A patch of protein surface that mixes greasy side chains with bare backbone sets a binder two chemical tasks at once. It has to cover the rings and leucines, and it has to supply hydrogen bonds to the peptide groups it takes away from water. The site here, on a DUF429 domain-containing protein from a Saprospirales bacterium, was such a patch, with lysines at one edge.

The target sequence: MECLWGIDFGARRSGKTAVAIAIEGKVHFHQVEKGIDTDAWIENLMEKHPPTVVAIDAPLSLPAGWCGGIGDLFYRQCDEELKAMSPLFLGGLTGRAVKFSRKARVAGIDIIEAYPKGVVAKLLNCEYPEVGEDLSPLMKLLPEGTDLQLTAQPANEHQLDALICLVTAFRFAAEEAMTFGKYGEGLIYL

The starting binder, a 123-residue nanobody: QVQLQESGGGLVQAGGSLRLSCAASGRTSSLSIVGWFRQAPGKEREFVTAIVLRDGFANYADSVKGRFTISRDNAKNTAYLQMNSLKPEDTAVYYCAGVEFDPDGRRLKEYYWGQGTQVTVSS

This is the structural model for those sequences.
Amino acid sequence: MECLWGIDFGARRSGKTAVAIAIEGKVHFHQVEKGIDTDAWIENLMEKHPPTVVAIDAPLSLPAGWCGGIGDLFYRQCDEELKAMSPLFLGGLTGRAVKFSRKARVAGIDIIEAYPKGVVAKLLNCEYPEVGEDLSPLMKLLPEGTDLQLTAQPANEHQLDALICLVTAFRFAAEEAMTFGKYGEGLIYL
Amino acid sequence: QVQLQESGGGLVQAGGSLRLSCAASGRTSSLSIVGWFRQAPGKEREFVTAIVLRDGFANYADSVKGRFTISRDNAKNTAYLQMNSLKPEDTAVYYCAGVEFDPDGRRLKEYYWGQGTQVTVSS
Repeated sequence: MECLWGIDFGARRSGKTAVAIAIEGKVHFHQVEKGIDTDAWIENLMEKHPPTVVAIDAPLSLPAGWCGGIGDLFYRQCDEELKAMSPLFLGGLTGRAVKFSRKARVAGIDIIEAYPKGVVAKLLNCEYPEVGEDLSPLMKLLPEGTDLQLTAQPANEHQLDALICLVTAFRFAAEEAMTFGKYGEGLIYL
Repeated sequence: QVQLQESGGGLVQAGGSLRLSCAASGRTSSLSIVGWFRQAPGKEREFVTAIVLRDGFANYADSVKGRFTISRDNAKNTAYLQMNSLKPEDTAVYYCAGVEFDPDGRRLKEYYWGQGTQVTVSS
């Protein structure tokens, strides 16, 4: 049974992490409560609903120069191409995401870096959607023939961003996602 | 504008230790990252380590991992580089660098550089 995840990844105890899980054509939203360790909470949720693909809104790699190689210290090519934040501006959140991604890959999960602002800017060409807006333009980005039903509307911006990441996960699984950056430094998928 | 001043360099025997300091003054609240670079004679300046001031996230060049530790004291606007198990290959001028991002983190606003402090490791 295929299970796909979208994650809006927040600070460890902020309560701002949300996960959108697609199982059997239905999307369920999960949100960590403030004060709870997000990393442990995600691992527990993964045991309950093991994914084959995860798209996460967080850097999954560091710039080559930051790692002591040749390249920019603060920006990856994918960051420059999408005008994204530096992974170093995000600081320890990047460190947590990189660690999480390594664990996921050891477990056989296809984990990719998503970027909801990139999806909106590059694929929708509209104002960033607000909670409560019609999501039909977003859902039209799903691969042809995908029958996906929301069991509830996103309750907040974090669940909305998790849903956008989930759309990227479906696009990646169908080999339709756009890629930005260079192999070896890290890629962002839309 | 931010000014950076390194101190703590000197001569040390191989296997020894030194601690470098980088004191920041001016608009220090604008700094996001402080790091250390080094330049040996006839070589390009190379990255050693850096620390994100907000949360302490740090990274190290492979050549210094396990031997060097970066830290900071935000109340004193000072970053430190503890250098242990020093080797002759660590001989260089060590420069402190400070980094300011634009408020949204999408562009680098400014680099700030110190004057450098000499570290010499004798065999």

All structures and binding outcomes here were computed, and none was measured in an assay. Residues are numbered sequentially along each chain, without an antibody numbering scheme.

At the start, the binder's CDR2 loop lay against target W66 and the stretch from L88 to G95, while CDR3 covered F74, Y75 and S86. Each round, a script made one or two swaps in the current lead, the best design so far, and swaps were kept only if the variant did better.

Round 1 tried I51V/G105F. Binder I51 only grazed target W66, while the backbone of G105 hydrogen-bonded to target Y75 and S86. The variant was predicted to fall far short of the current lead. Neither new residue held a steady contact, and neighbouring R106 lost its bonds to target K83 and Y115. A bulky ring may have distorted a turn that relied on glycine, though the two swaps were not tested separately.

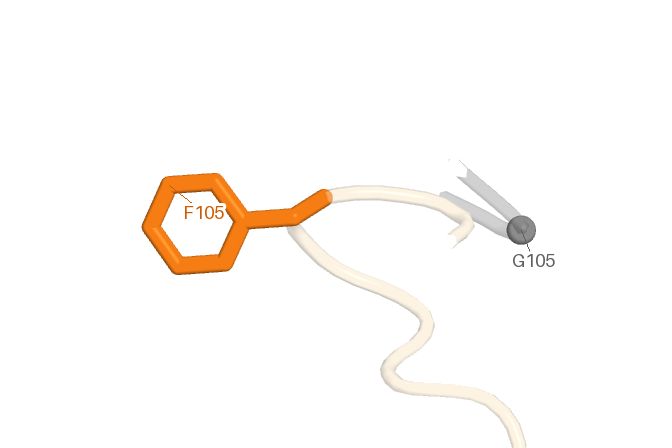
G105F with the old binder laid onto the new pose, old side chain gray and new orange; target residues, blue in the close-ups, are too distant to appear. These views use one predicted model apiece and draw its polar contacts as dashes; the description keeps to bonds found in a majority of the models.

Round 2 brought D55V/R106S. Binder D55 bonded to the backbone of target G92. R106 bonded to Y115 and the K83 backbone and rested on M85, close to the like charge of K117. The computed result was far weaker binding, with no reliable pose. Valine's side chain cannot hydrogen-bond and serine lacks arginine's reach, so either could have been responsible.

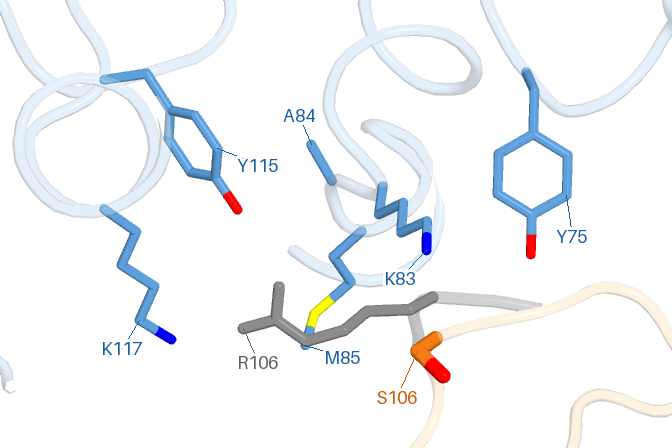
R106S, with target Y75, K83, M85, Y115 and K117.

In round 3 came R54A/Y111V. Binder R54 bonded to the backbone of target F89 and L90, and Y111 lay against F74. For this pair, predicted binding was much lower. V111 still reached F74, but A54 held nothing steadily, and binder I33, F47 and F57 each lost some packing. Losing the arginine's bonds may have loosened CDR2, although the smaller residue at 111 could share the blame.

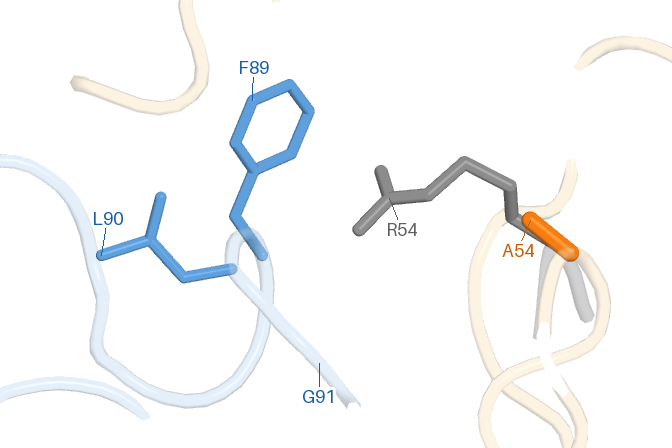
R54A, with target F89, L90 and G91.

Round 4 tested V52I, at a binder valine that sat on target G91. Modelled binding went sharply down. The isoleucine kept G91 and also reached L88, but binder F57 lost L88 and R54 lost its bond to L90. The extra carbon seemed to gain its contact by displacing its neighbours.

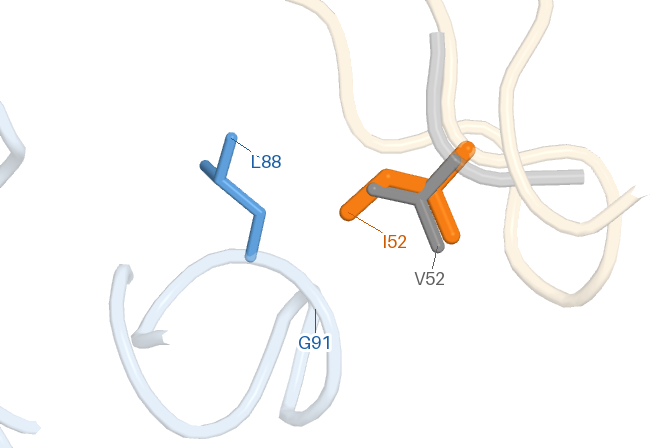
V52I, with target L88 and G91.

Round 5 paired F57Y/E110N. Binder F57 spread across target L62, L88, G91, G92 and G95, whereas E110 had no steady partner. The model estimated that these swaps greatly diminished binding. Y57 stayed on the glycines but lost the leucines, and N110 found no partner either. A hydroxyl plausibly fitted badly in this greasy spot, though the swap at 110 could not be ruled out.

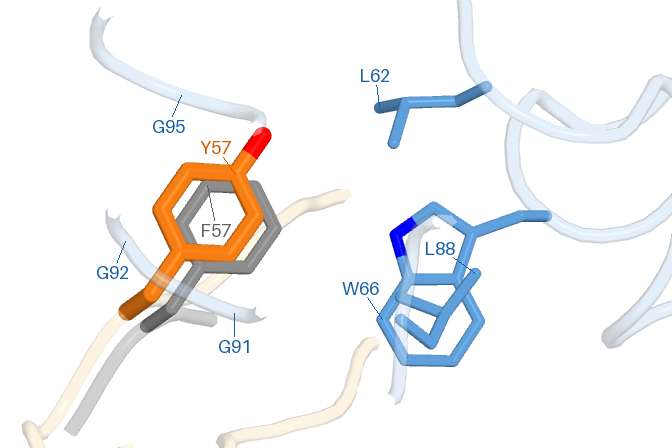
F57Y, with target L62, W66, L88, G91, G92 and G95.

Round 6 made the single swap R54P, at the binder arginine that bonded to target F89 and L90. Given this change, the model expected much poorer binding. Proline made no lasting contact, F57 slipped off target G92, and CDR3 lost some of its hold on Y75. Like alanine before it, proline could not donate the arginine's hydrogen bonds, and it may also have bent the loop.

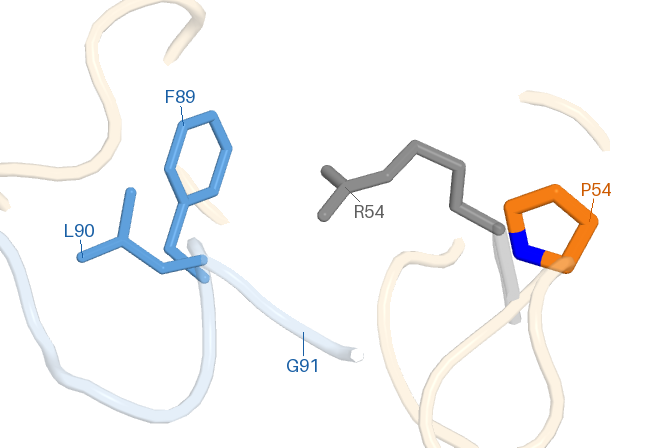
R54P, with target F89, L90 and G91.

Round 7 turned to CDR1 with I33Y. The binder's isoleucine nestled among target W66, F74 and L88. The tyrosine variant was predicted to underperform the current lead badly, and it settled into no dependable pose. A long, polar-tipped ring was probably too much for that space.

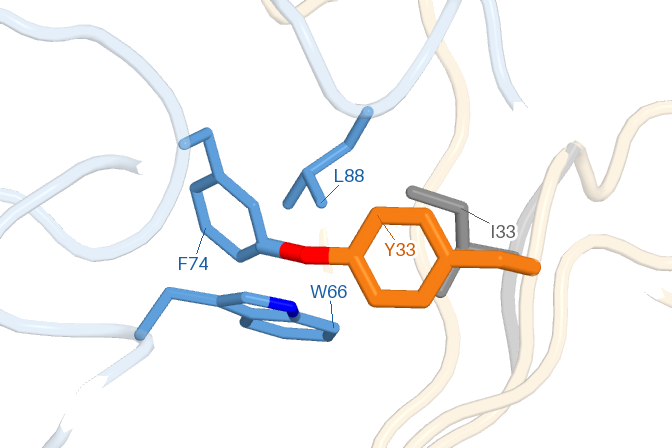
I33Y, with target W66, F74 and L88.

Round 8 tried V99F, where the binder's valine touched target F74. This variant was expected to bind about as avidly as the current lead, which stayed in place. F99 packed against F74, but binder Y111 no longer did, so one contact apparently came at the expense of another.

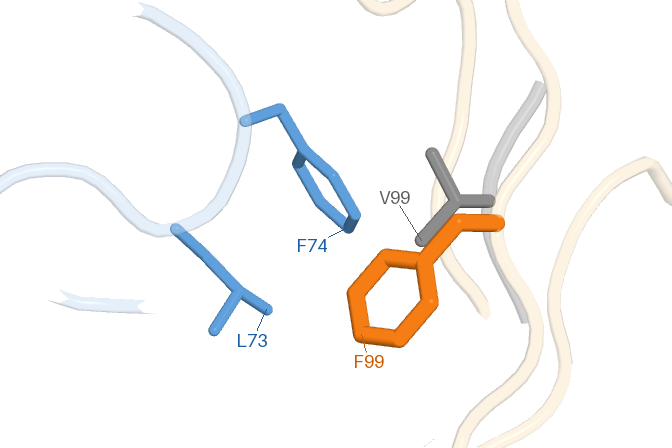
V99F, with target L73 and F74.

Round 9 introduced F57D, replacing the binder ring that covered target L62, L88 and the nearby glycines. For this swap, computed binding was far lower, and no trustworthy pose emerged. Aspartate offered little nonpolar surface and would probably have had to bury a charge with no partner.

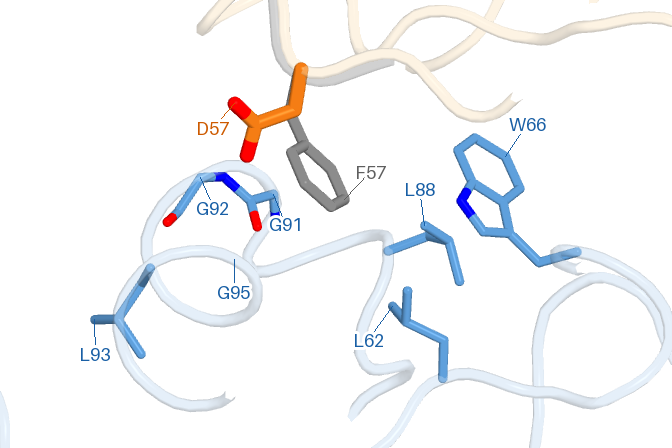
F57D laid onto the earlier design's pose, with target L62, W66, L88, G91, G92 and G95.

Round 10 combined F101R/R107F. Binder F101 packed among target F74, Y75, S86, L88 and F89. R107 bonded to Y75 through its backbone, with its charge near K83. Predicted binding dropped steeply, and the pose became uncertain. Putting a charge into the aromatic cluster was the likelier cause, but neither swap was tried alone.

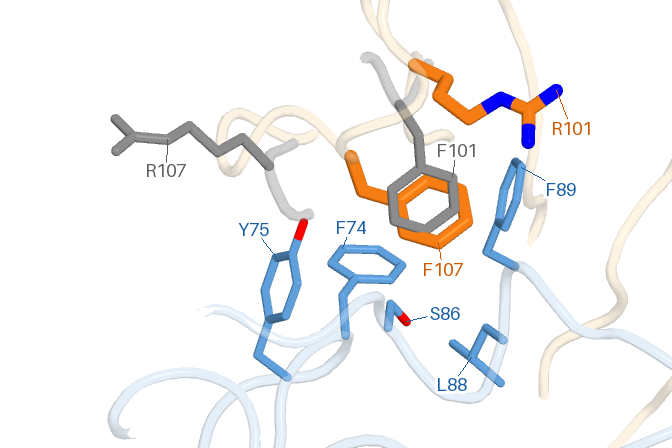
F101R/R107F, with target F74, Y75, S86, L88 and F89.

Round 11 tested N59G. The binder's asparagine leaned on target W66 and hydrogen-bonded to its backbone. The model estimated that the swap boosted binding greatly, and this variant became the current lead. G59 scarcely brushed W66, but binder F57 now packed against it, while I33 lost W66 and L88. Removing the side chain may have let the tryptophan settle against F57, a fit apparently worth more than the hydrogen bond.

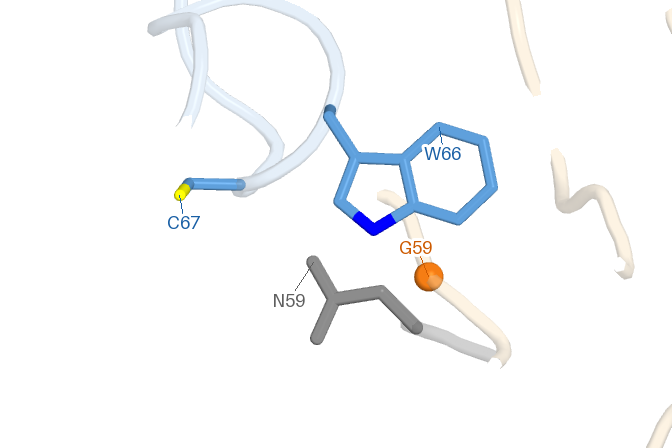
N59G, with target W66 and C67.

Round 12 tried F57I on that new lead, where the binder's ring touched target W66 as well as the leucines and glycines. Given isoleucine, the model expected greatly diminished binding. I57 made no stable contact, and binder V52, D55 and F101 lost their holds on G91, G92 and L88, respectively. Together with the tyrosine and aspartate variants, this suggested that the position needed to be both flat and nonpolar.

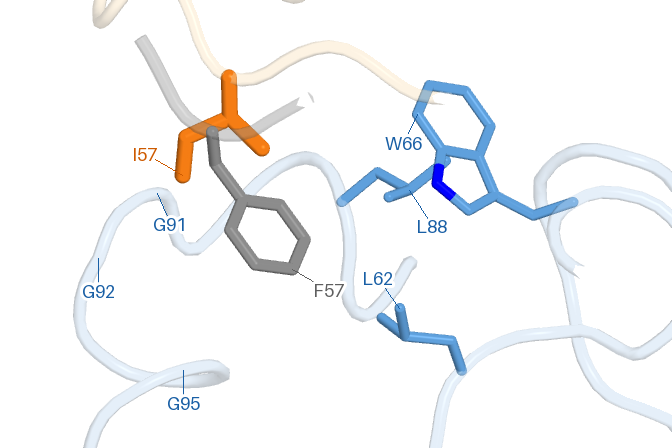
F57I, with target L62, W66, L88, G91, G92 and G95.

Round 13 brought A50G/D104E. Binder A50 packed on target W66, and D104 only skimmed M85 and F89. The variant was predicted to outperform the current lead, and took its place with both swaps. G50 made just glancing contact with W66, E104 stayed as peripheral as the aspartate, and binder I33 regained W66. More room for the tryptophan was a plausible reason, but the gain could not be assigned to either swap.

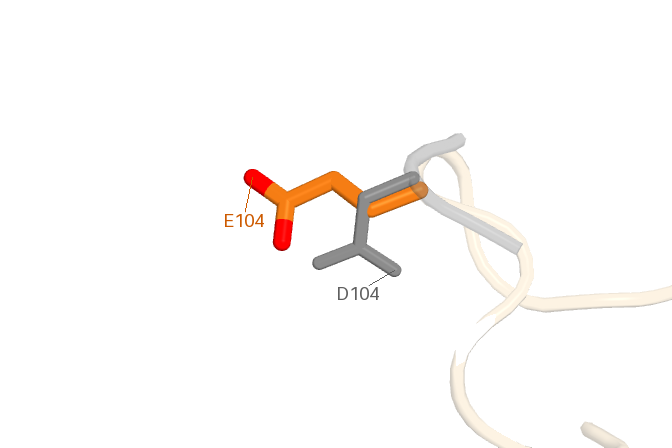
D104E, with no target residue close enough to be drawn.

Round 14 tried G50I/G59Y, at the two binder glycines that grazed target W66. This design was expected to bind far less avidly than the current lead. Both new side chains packed on W66 and L88, and Y59 also reached L62 and bonded to the G91 backbone. Meanwhile binder I33 lost W66, F47 lost L73 and F57 lost L62. The added bulk seemed to push established contacts apart.

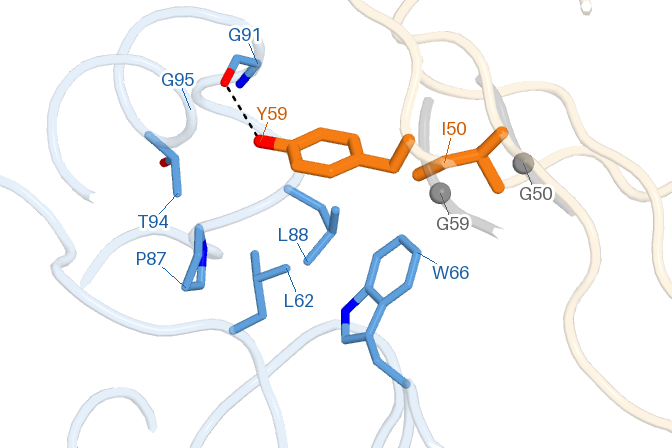
G50I/G59Y, with target L62, W66, L88, G91 and G95.

Round 15 tested G50N alone, again at a binder glycine just touching target W66. Computed binding was much lower, with no convincing pose. As with isoleucine, the side chain probably crowded the tryptophan, and its polar amide may have made matters worse.

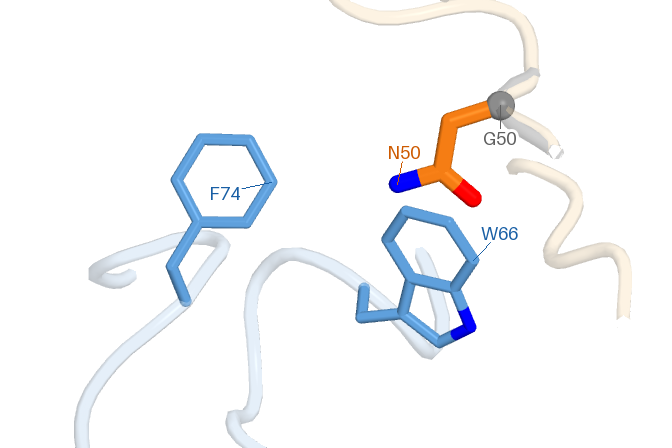
G50N laid onto the earlier design's pose, with target W66 and F74.

The best design overall came from round 13 and carried A50G/N59G/D104E. It was predicted to bind far better than the start, with a confidently modelled interface.

Its sequence: QVQLQESGGGLVQAGGSLRLSCAASGRTSSLSIVGWFRQAPGKEREFVTGIVLRDGFAGYADSVKGRFTISRDNAKNTAYLQMNSLKPEDTAVYYCAGVEFDPEGRRLKEYYWGQGTQVTVSS

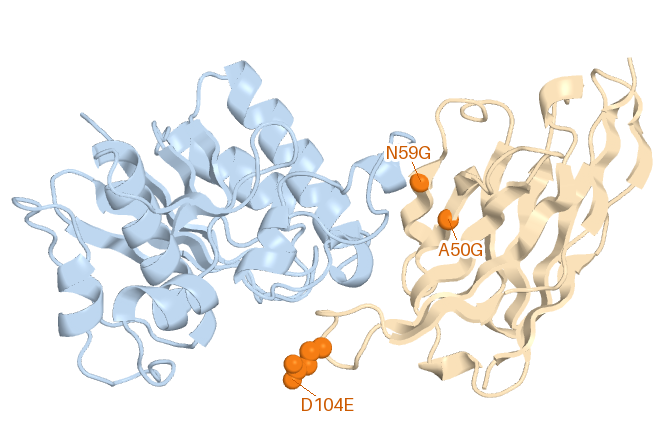
The final complex, target pale blue and binder pale orange, with side chains that differ from the start as orange spheres.

In this complex, target W66 packed against binder I33, F47 and F57, and binder K65 bonded to the backbone of target C67. The bonds from binder R54 were no longer evident, although both earlier variants lacking that arginine had fared badly.

For this target, the predictions favored leaving room around W66, with glycine at binder position 59 and, less certainly, at 50. They favored a flat, nonpolar phenylalanine at 57 and compact branched residues at 33 and 52. Binder F101, L108 and Y111 covered target F74, where position 99 accepted valine or phenylalanine, and F37 and F47 covered L73. On the polar side, the favored designs kept R54, along with D55, G105 and R106, which bonded largely to target backbone, though those three were only changed in paired swaps. The things to avoid were charge or polar tips in the greasy patches, and extra bulk near W66 and G91, even when it added contacts of its own.